The target is the protein component of bacterial ribonuclease P, the enzyme that trims the 5′ ends of precursor tRNAs. The site spans helices, strands and loops, with exposed aromatic side chains among many lysines and arginines.

The target sequence is: MKQFGLSKKERIKSKKDFDFVFSNGEYIFSPNKTFKAVFYIKKETEEAVLQAAFAVSKKSGIAVWRNRVKRLMRESFRLNKNILLPLIVDKKALVQIIFSSNSISFKSNKKIFLKDVMPQIVDIMNQIKEKI

The starting design, an 88-residue minibinder, is: SEEEMRELLELLKKYKAAFNFLAKVEEEEEEKSEEEKALEKEAKLLKKEEDAALAELEAKILAGEINREQLVDEFYDIFMKFMDVDTQ

Structure prediction before any mutation:
């Protein structure tokens, strides 16, 4: 893919893109509501695009813990992009996803592991897949 | 106009949904360490500041003091202030 390789453009970075997704996206929760996402899908675009961002509430825990949660969310997405990519390519879709912490907190999970995060992120991705 | 105000209030409602994060419900009468007490105080302060910032934004809409572009910019600033965003 010449114009939008997913490895080069896989992150939502600009204020404009964040605002667009918040304004036009659909909001969903992971199964146990520890995480959530807002996402936007446009079909039949010029190019297949998959972009994500990851956010953790500052009130949910201390900085070291929040950084770990962000890393686990990002890792969960990167390891499971194959859930979305084939359909995105086939449909020439643009998909933008902002993943956020919801009820997860340092108090509830002082030690947090990939197993606490990945199933929730994967479920969100499967919900999004059903809308493509 | 009234139509513009309604559109901005609807947009703010979507923004609140993006921002409305639920911390674990505080449990009554459980024994808590000093560290846990400090974290709860900080979380409550941040929630209070967060709620105040969103309420101020709503007040600007109702007063006709903000347009769409300004609302979008202010929400982004609020979001980045209270959310730890992975931009890397």
């Amino acid at each position: 893919m010449k114009q939008f390789g997913l490895s080069k453009k896989e992150r939502i970075k600009s204020k404009k893109d964040f605002d667009f997704v918040f304004s036009n996206g659909e909001y969903i929760f992971s199964p146990n509501k520890t995480f959530k996402a807002v996402f936007y899908i446009k079909k039949e675009t010029e190019e297949a695009v998959l972009q994500a961002a990851f956010a953790v509430s500052k009130k949910s825990g201390i900085a070291v813990w929040r950084n770990r949660v962000k890393r686990l969310m990002r890792e969960s997405f990167r390891l499971n992009k194959n859930i979305l990519l084939p359909l995105i390519v086939d449909k020439k879709a643009l998909v933008q996803i902002i993943f956020s912490s919801n009820s997860i907190s340092f108090k509830s999970n002082k030690k947090i592991f990939l197993k606490d995060v990945m199933p929730q992120i994967v479920d969100i991705m499967n919900q999004i897949k059903e809308k493509i | 106009s009234e139509e513009e105000m309604r559109e901005l209030l609807e947009l703010l409602k979507k923004y609140k949904a993006a921002f409305n994060f639920l911390a674990k419900v505080e449990e009554e009468e459980e024994e808590k360490s000093e560290e846990e007490k400090a974290l709860e105080k900080e979380a409550k302060l941040l929630k209070k500041e967060e709620d105040a910032a969103l309420a101020e934004l709503e007040a600007k809409i109702l007063a006709g003091e903000i347009n769409r572009e300004q609302l979008v910019d202010e929400f982004y600033d609020i979001f980045m202030k209270f959310m730890d965003v992975d931009t890397q």

All structures and binding outcomes here are computed, and none has been tested by experiment. Each mutant is made from, and compared with, the best design so far, called the reference. Swapped residues always belong to the binder, and the residues they touch belong to the target.

Does swapping lysine 14 to tryptophan, tyrosine 15 to isoleucine, phenylalanine 21 to alanine and phenylalanine 82 to glutamine improve the fit? Binder Lys14 hydrogen-bonds to Ser23 and Tyr27, Tyr15 touches Phe22 and Ser23, Phe21 only grazes the target, and Phe82 pairs its backbone with Lys58. No, predicted binding is about unchanged, and the start remains the reference. Trp14 rests against Tyr27 and Phe29 while Ile15 loses contact, so gains may offset losses.

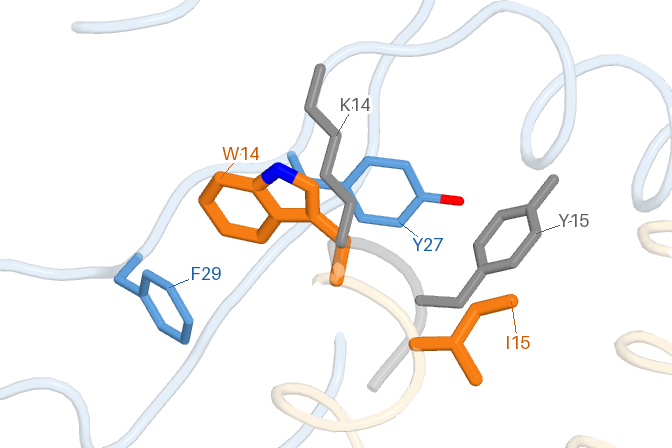
Lysine 14 to tryptophan and tyrosine 15 to isoleucine (old side chains gray, overlaid on the new pose; new ones orange), with target Tyr27 and Phe29 in blue. The close-ups each come from a single predicted structure, whose polar contacts are dashed; the text counts only contacts that most of the models share.

Is binding worse or better with glutamate 36 to leucine, methionine 83 to serine, aspartate 84 to threonine and aspartate 86 to lysine? The three acids form salt bridges with Lys110, Arg66, Lys70 and Arg74, and Met83 lies along Ala55 to Ser57. Far worse, by prediction. Those bridges vanish, Ser83 hardly reaches the target, and Lys86 sits near the like-charged Arg74. The backbone pairing survives but apparently cannot compensate.

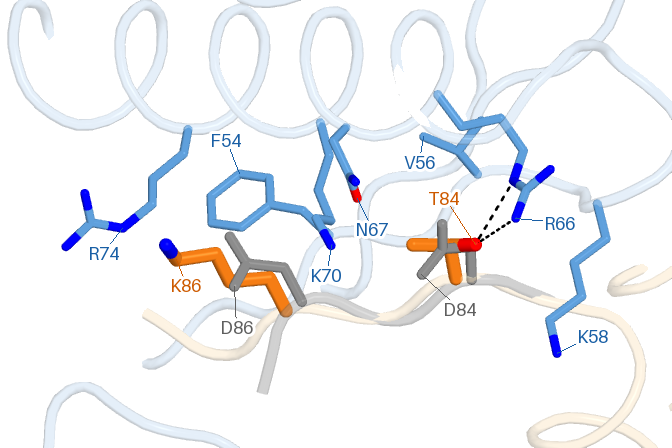
Aspartate 84 to threonine and aspartate 86 to lysine, near target Arg66, Lys70 and Arg74.

What do alanine 17 to asparagine and leucine 22 to isoleucine do to affinity? Ala17 only brushes Tyr27 and Lys36, as Leu22 does Asn102 and Ser103. The swaps raise predicted affinity, and this mutant becomes the reference. Asn17 lies against Tyr27 and bonds to Lys36 through its backbone, a plausible source of the gain, while Ile22 stays peripheral.

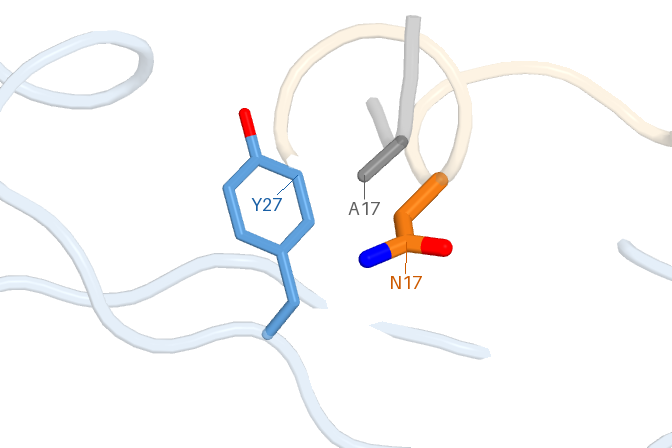
Alanine 17 to asparagine, beside target Tyr27.

Does swapping methionine 80 to serine, where the methionine leans on Phe18, leave affinity intact? No, predicted affinity drops. Ser80 merely skims Lys58, and is probably too short and polar to cover the target's aromatic ring.

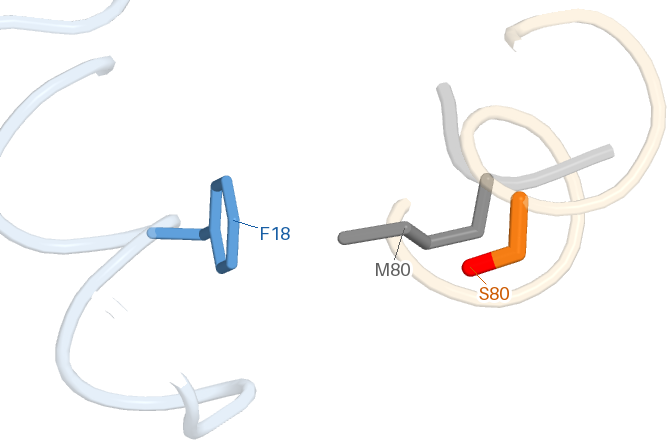
Methionine 80 to serine, with target Phe18.

Would you keep a mutant that returns isoleucine 22 to leucine, at the fringe of target Asn102 and Ser103? Either way, predicted binding hardly shifts, so the reference keeps Ile22. Leu22 makes no lasting contact, suggesting that neither isomer contributes much in this pose.

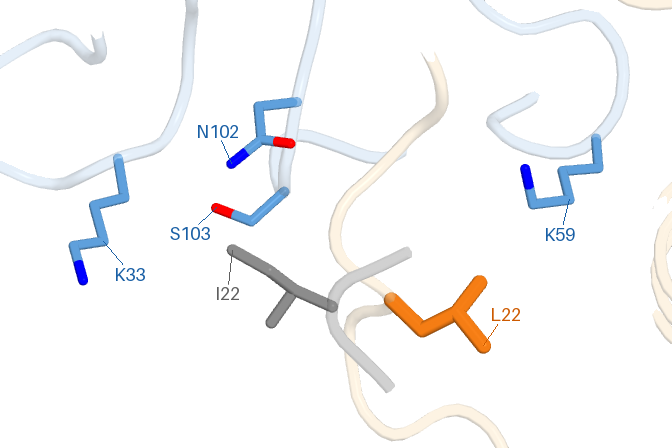
Isoleucine 22 to leucine, with target Lys33, Lys59, Asn102 and Ser103.

What outcome is expected from isoleucine 22 to leucine plus tyrosine 76 to aspartate, which removes a ring lying against Lys15 and Phe18? Binding is likely much impaired relative to the reference. Asp76 forms a salt bridge with Lys15, but leaves Phe18 and sits near the negative Asp19. Since the leucine swap alone is neutral, lost packing and repulsion at position 76 are the probable causes.

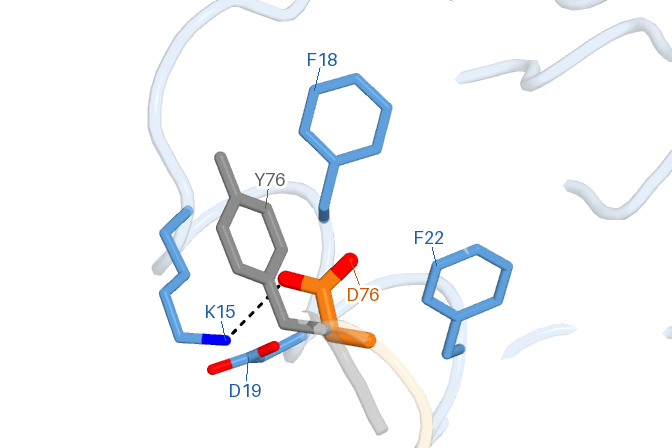
Tyrosine 76 to aspartate, with target Lys15, Phe18, Asp19 and Phe22.

Do alanine 18 to tyrosine and phenylalanine 75 to leucine improve complementarity? Ala18 lightly touches Tyr27, Lys36 and Ser100, and Phe75 rests on Phe22. No, modelled binding worsens. Tyr18 fits against Phe22, Tyr27 and Val38 and hydrogen-bonds to Ser100, but Leu75 loses contact and binder Met80 leaves Phe18. These losses may outweigh the new packing.

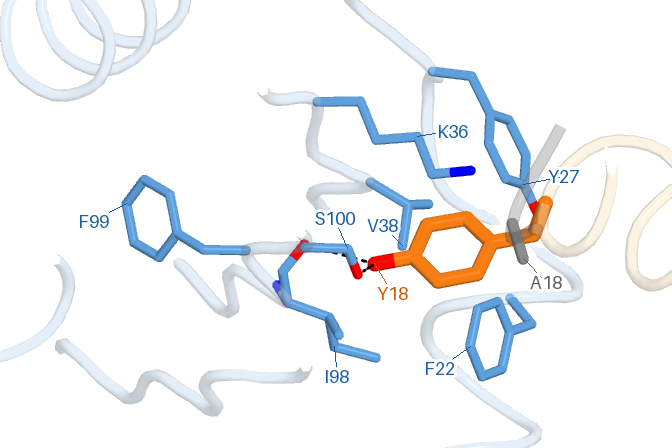
Alanine 18 to tyrosine, among target Phe22, Tyr27, Val38 and Ser100.

Is binding worse or better with glutamate 30 to tryptophan, at a loop position with no stable target contact? Worse, the prediction says. Trp30 finds no partner either, so the contacts do not explain the drop.

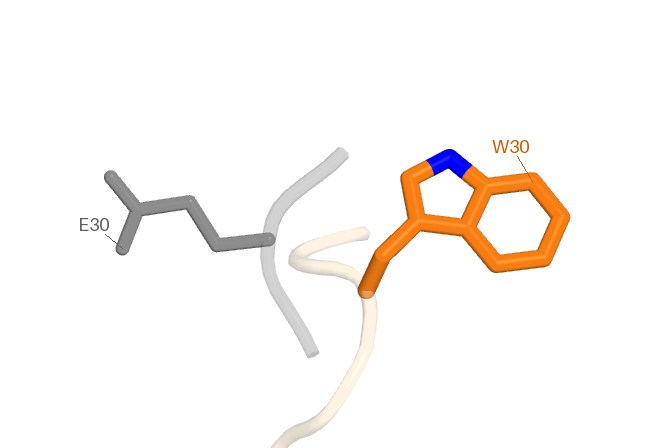
Glutamate 30 to tryptophan, old binder overlaid on the new pose, with no target residue nearby.

What does glutamate 26 to proline do to affinity, given that this loop glutamate only grazes Lys107? Nothing meaningful; predicted affinity holds steady, and the reference stands. Pro26 makes no lasting contact, and there was probably little to lose.

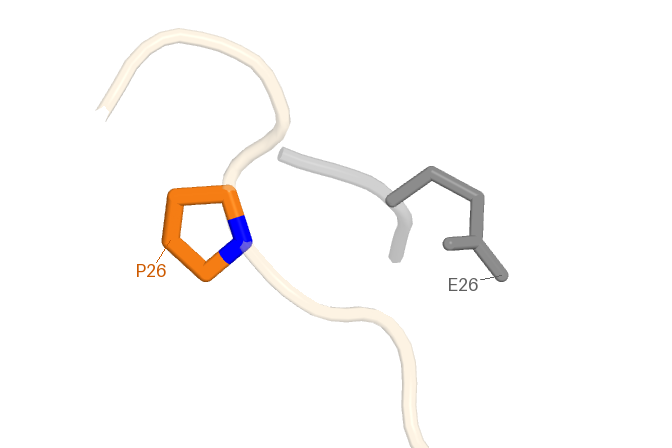
Glutamate 26 to proline in overlay, with no target residue close enough to draw.

Does tyrosine 15 to serine leave affinity intact, when the tyrosine presses on Phe22 and hydrogen-bonds to Ser23? No, computed affinity drops. Ser15 keeps a hydroxyl but seemingly lacks the reach for either contact. The earlier isoleucine lost them too, though its companion swaps may have masked the cost.

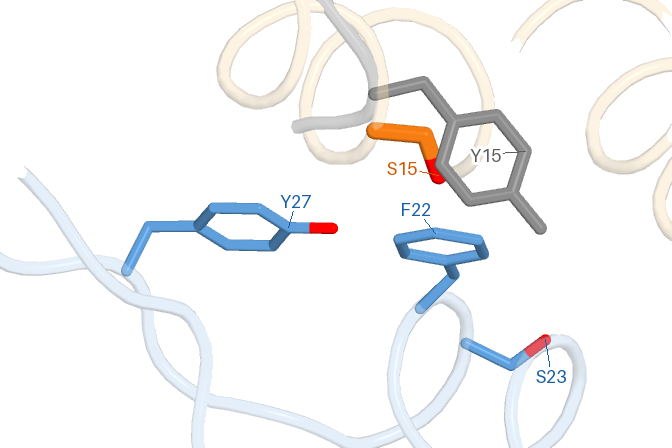
Tyrosine 15 to serine, with target Phe22, Ser23 and Tyr27.

Would you keep arginine 68 to alanine with phenylalanine 75 to proline, where Arg68 brushes Ser23 and Phe75 covers Phe22? Drop it; predicted binding suffers badly. The mutant cannot be placed reliably on the target, so its contacts are unknown. Proline lacks a backbone amide hydrogen and may disrupt the binder's third helix.

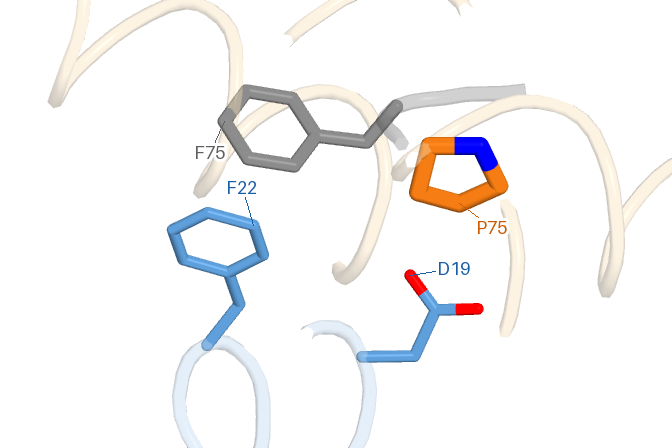
Phenylalanine 75 to proline, with target Asp19 and Phe22.

What is expected of asparagine 20 to isoleucine, lysine 24 to tyrosine, tyrosine 76 to phenylalanine and methionine 83 to phenylalanine? Asn20 hydrogen-bonds to Asn102, Lys24 has no regular partner, Tyr76 meets Lys15 and Phe18, and Met83 spans Ala55 to Ser57. Binding is likely far weaker than the reference's. The pose shifts, Ile20 loses contact and Phe83 misses Ala55, while Phe76 keeps its partners. No single swap can be blamed.

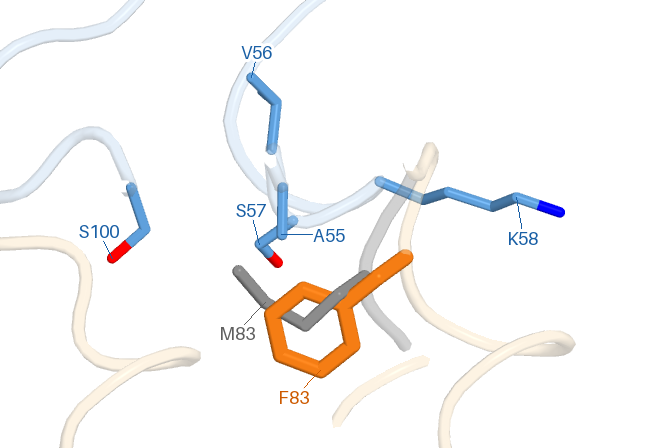
Methionine 83 to phenylalanine, along target Ala55, Val56 and Ser57.

Do asparagine 20 to histidine and leucine 39 to serine improve the fit, where Asn20 bonds to Asn102 and Leu39 nestles against Ile62 and Phe106? No, predicted binding is essentially unchanged, and neither swap is kept. His20 meets Phe29 and makes a backbone bond to Lys36, perhaps balancing the packing that Ser39 gives up.

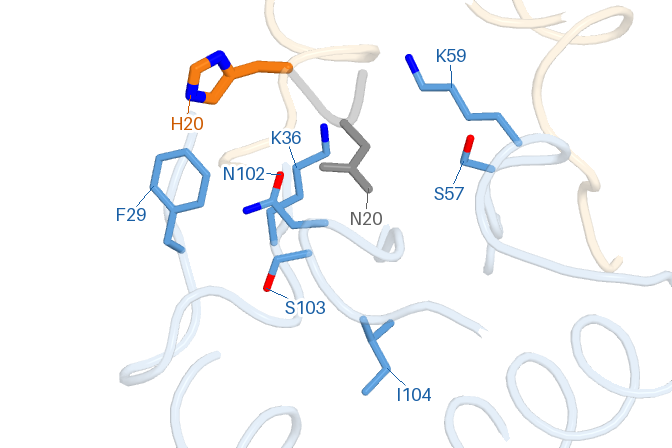
Asparagine 20 to histidine, near target Phe29, Lys36 and Asn102.

Is binding worse or better with lysine 14 to asparagine, isoleucine 22 to leucine, glutamate 26 to proline and valine 72 to alanine? Lys14 touches Tyr27 and bonds to the backbone of Ser23 and Gly25, Val72 touches Asp19, and the other two are peripheral. Better, by prediction, and all four swaps enter the reference. Asn14 bonds to Ser23, Pro26 meets Ser103, and Ala72 eases off Asp19. Leu22 now settles against Val38 and Ile98, its backbone bonded to Lys36 and Ser100. The leucine and proline swaps were each neutral alone, so the combination may reseat the end of the binder's first helix.

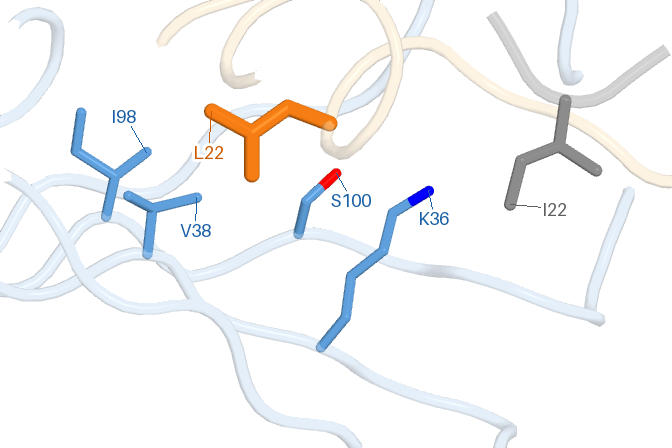
Isoleucine 22 to leucine in overlay, with target Lys36, Val38, Ile98 and Ser100.

What do phenylalanine 79 to arginine and lysine 81 to histidine do to affinity? Phe79 sits against Phe22 and Ala55, and the Lys81 backbone bonds to Lys58. They lower predicted affinity sharply. His81 keeps that bond, but Arg79 loses Ala55 and binder Tyr76 leaves Phe18. A charge in this hydrophobic patch is the likelier problem, though the swaps are not tested separately.

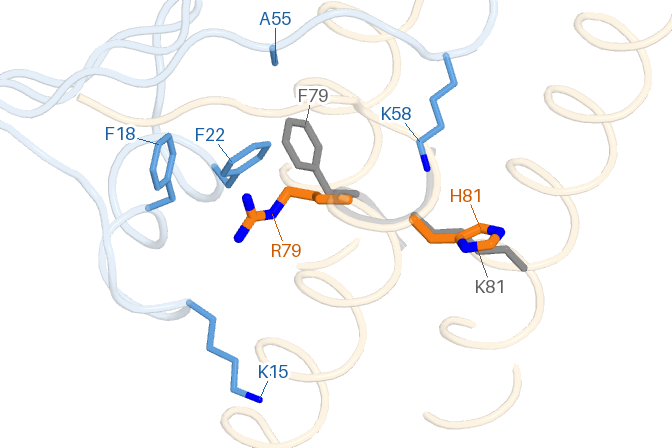
Phenylalanine 79 to arginine and lysine 81 to histidine, with target Phe18, Phe22, Ala55 and Lys58.

Does phenylalanine 21 to methionine leave affinity intact, now that the ring lies among Tyr27, Phe29 and Lys36 to Val38? No, expected affinity falls. Met21 contacts Lys59 and Asn102 instead, suggesting that this strand surface prefers a flat ring. Alanine was tolerated in the first mutant, but Phe21 then had little contact to lose.

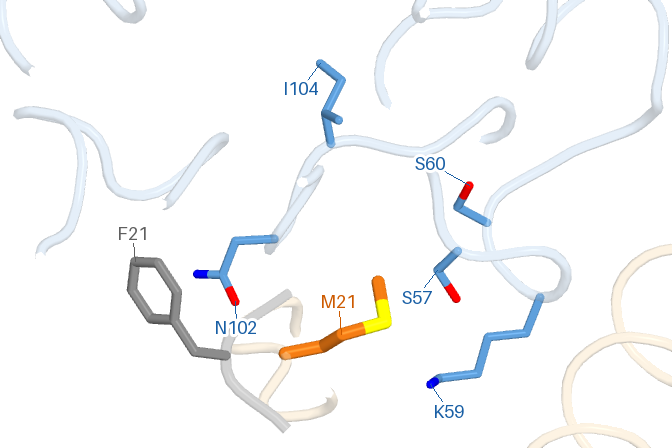
Phenylalanine 21 to methionine in overlay, near target Lys59 and Asn102.

Would you keep phenylalanine 21 to tyrosine, glutamate 29 to valine, lysine 81 to glutamate and aspartate 84 to phenylalanine? Phe21 occupies that strand surface, Glu29 has no stable partner, Lys81 bonds to Lys58, and Asp84 pairs with Arg66 and Lys70. Drop this mutant; modelled binding suffers greatly. Tyr21 keeps most of the packing and Glu81 the backbone bond, but Phe84 cannot form salt bridges, which may account for much of the loss.

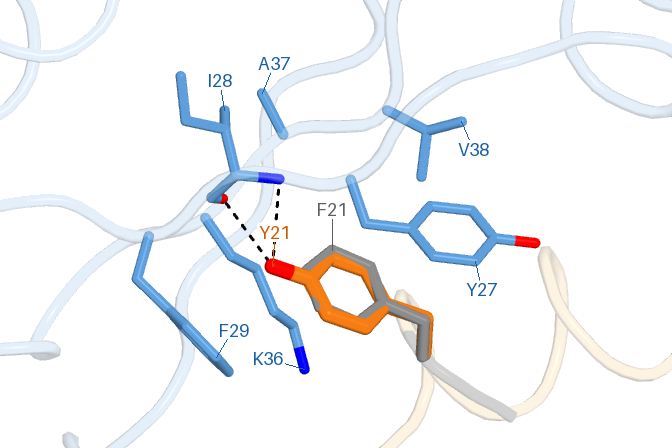
Phenylalanine 21 to tyrosine, among target Tyr27, Ile28, Phe29, Lys36 and Val38.

What outcome is expected from glutamate 30 to glycine, where the glutamate still has no firm target contact? Binding is likely improved, and this mutant becomes the reference. Gly30 has no firm contact either, so the contacts offer no explanation. Glycine might let the loop turn more easily, which would also fit the poorer result with bulky tryptophan.

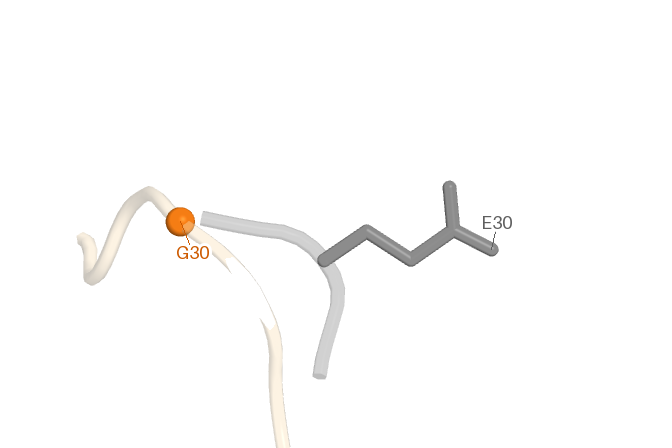
Glutamate 30 to glycine in overlay, with no target residue within drawing range.

Does alanine 23 to leucine improve complementarity, where the alanine's backbone bonds to Ser57 and Lys59? No, predicted binding is about the same, and Ala23 stays. Leu23 keeps only the Lys59 bond, and its larger side chain appears to add no packing.

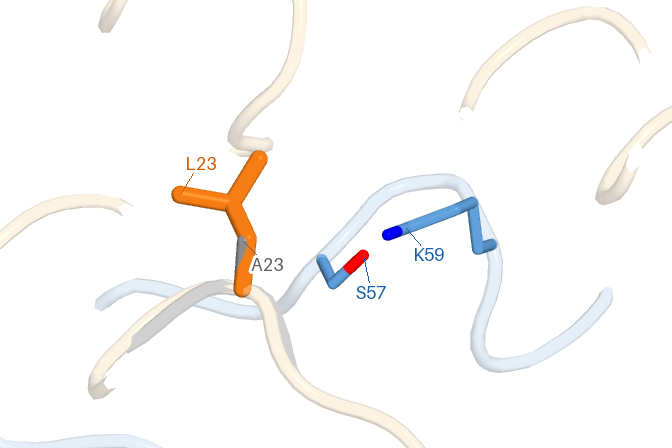
Alanine 23 to leucine, beside target Ser57 and Lys59.

The best design overall is the Gly30 mutant, predicted to bind far better than the start. It also carries Asn14, Asn17, Pro26 and Ala72, with position 22 back at leucine.

Its sequence is: SEEEMRELLELLKNYKNAFNFLAKVPEEEGEKSEEEKALEKEAKLLKKEEDAALAELEAKILAGEINREQLADEFYDIFMKFMDVDTQ

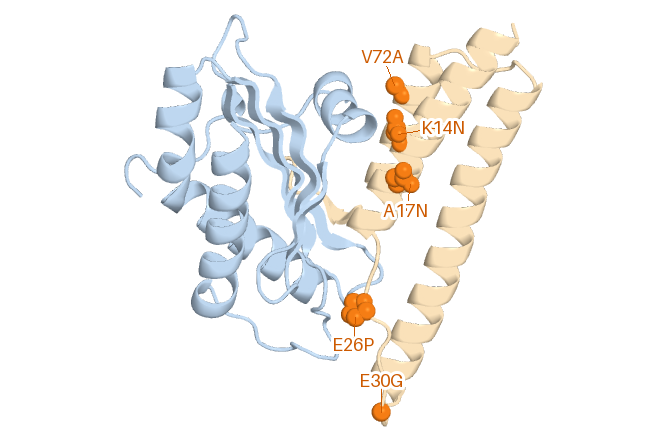
The final complex, with the target pale blue, the binder pale orange and side chains that differ from the start as orange spheres.

What, then, does this target want from a binder? The predictions favor large aromatic or hydrophobic side chains over target Phe18 and Phe22, supplied by binder Tyr15, Phe75, Tyr76, Phe79 and Met80. On the target's strands, they favor binder Asn17 against Tyr27, a ring at position 21 against Tyr27 and Phe29, and Leu22 against Val38 and Ile98. The binder's tail does best pairing its backbone with target Phe54 and Val56, with Met83 for packing and acids at 84 and 86 facing target Arg66, Lys70 and Arg74, although that evidence comes from combined swaps. Glycine is favored at binder loop position 30.

The predictions argue against small polar or charged residues over the target's phenylalanines, proline in the binder's third helix, tryptophan at its position 30, and removing or reversing the negative charges of its tail.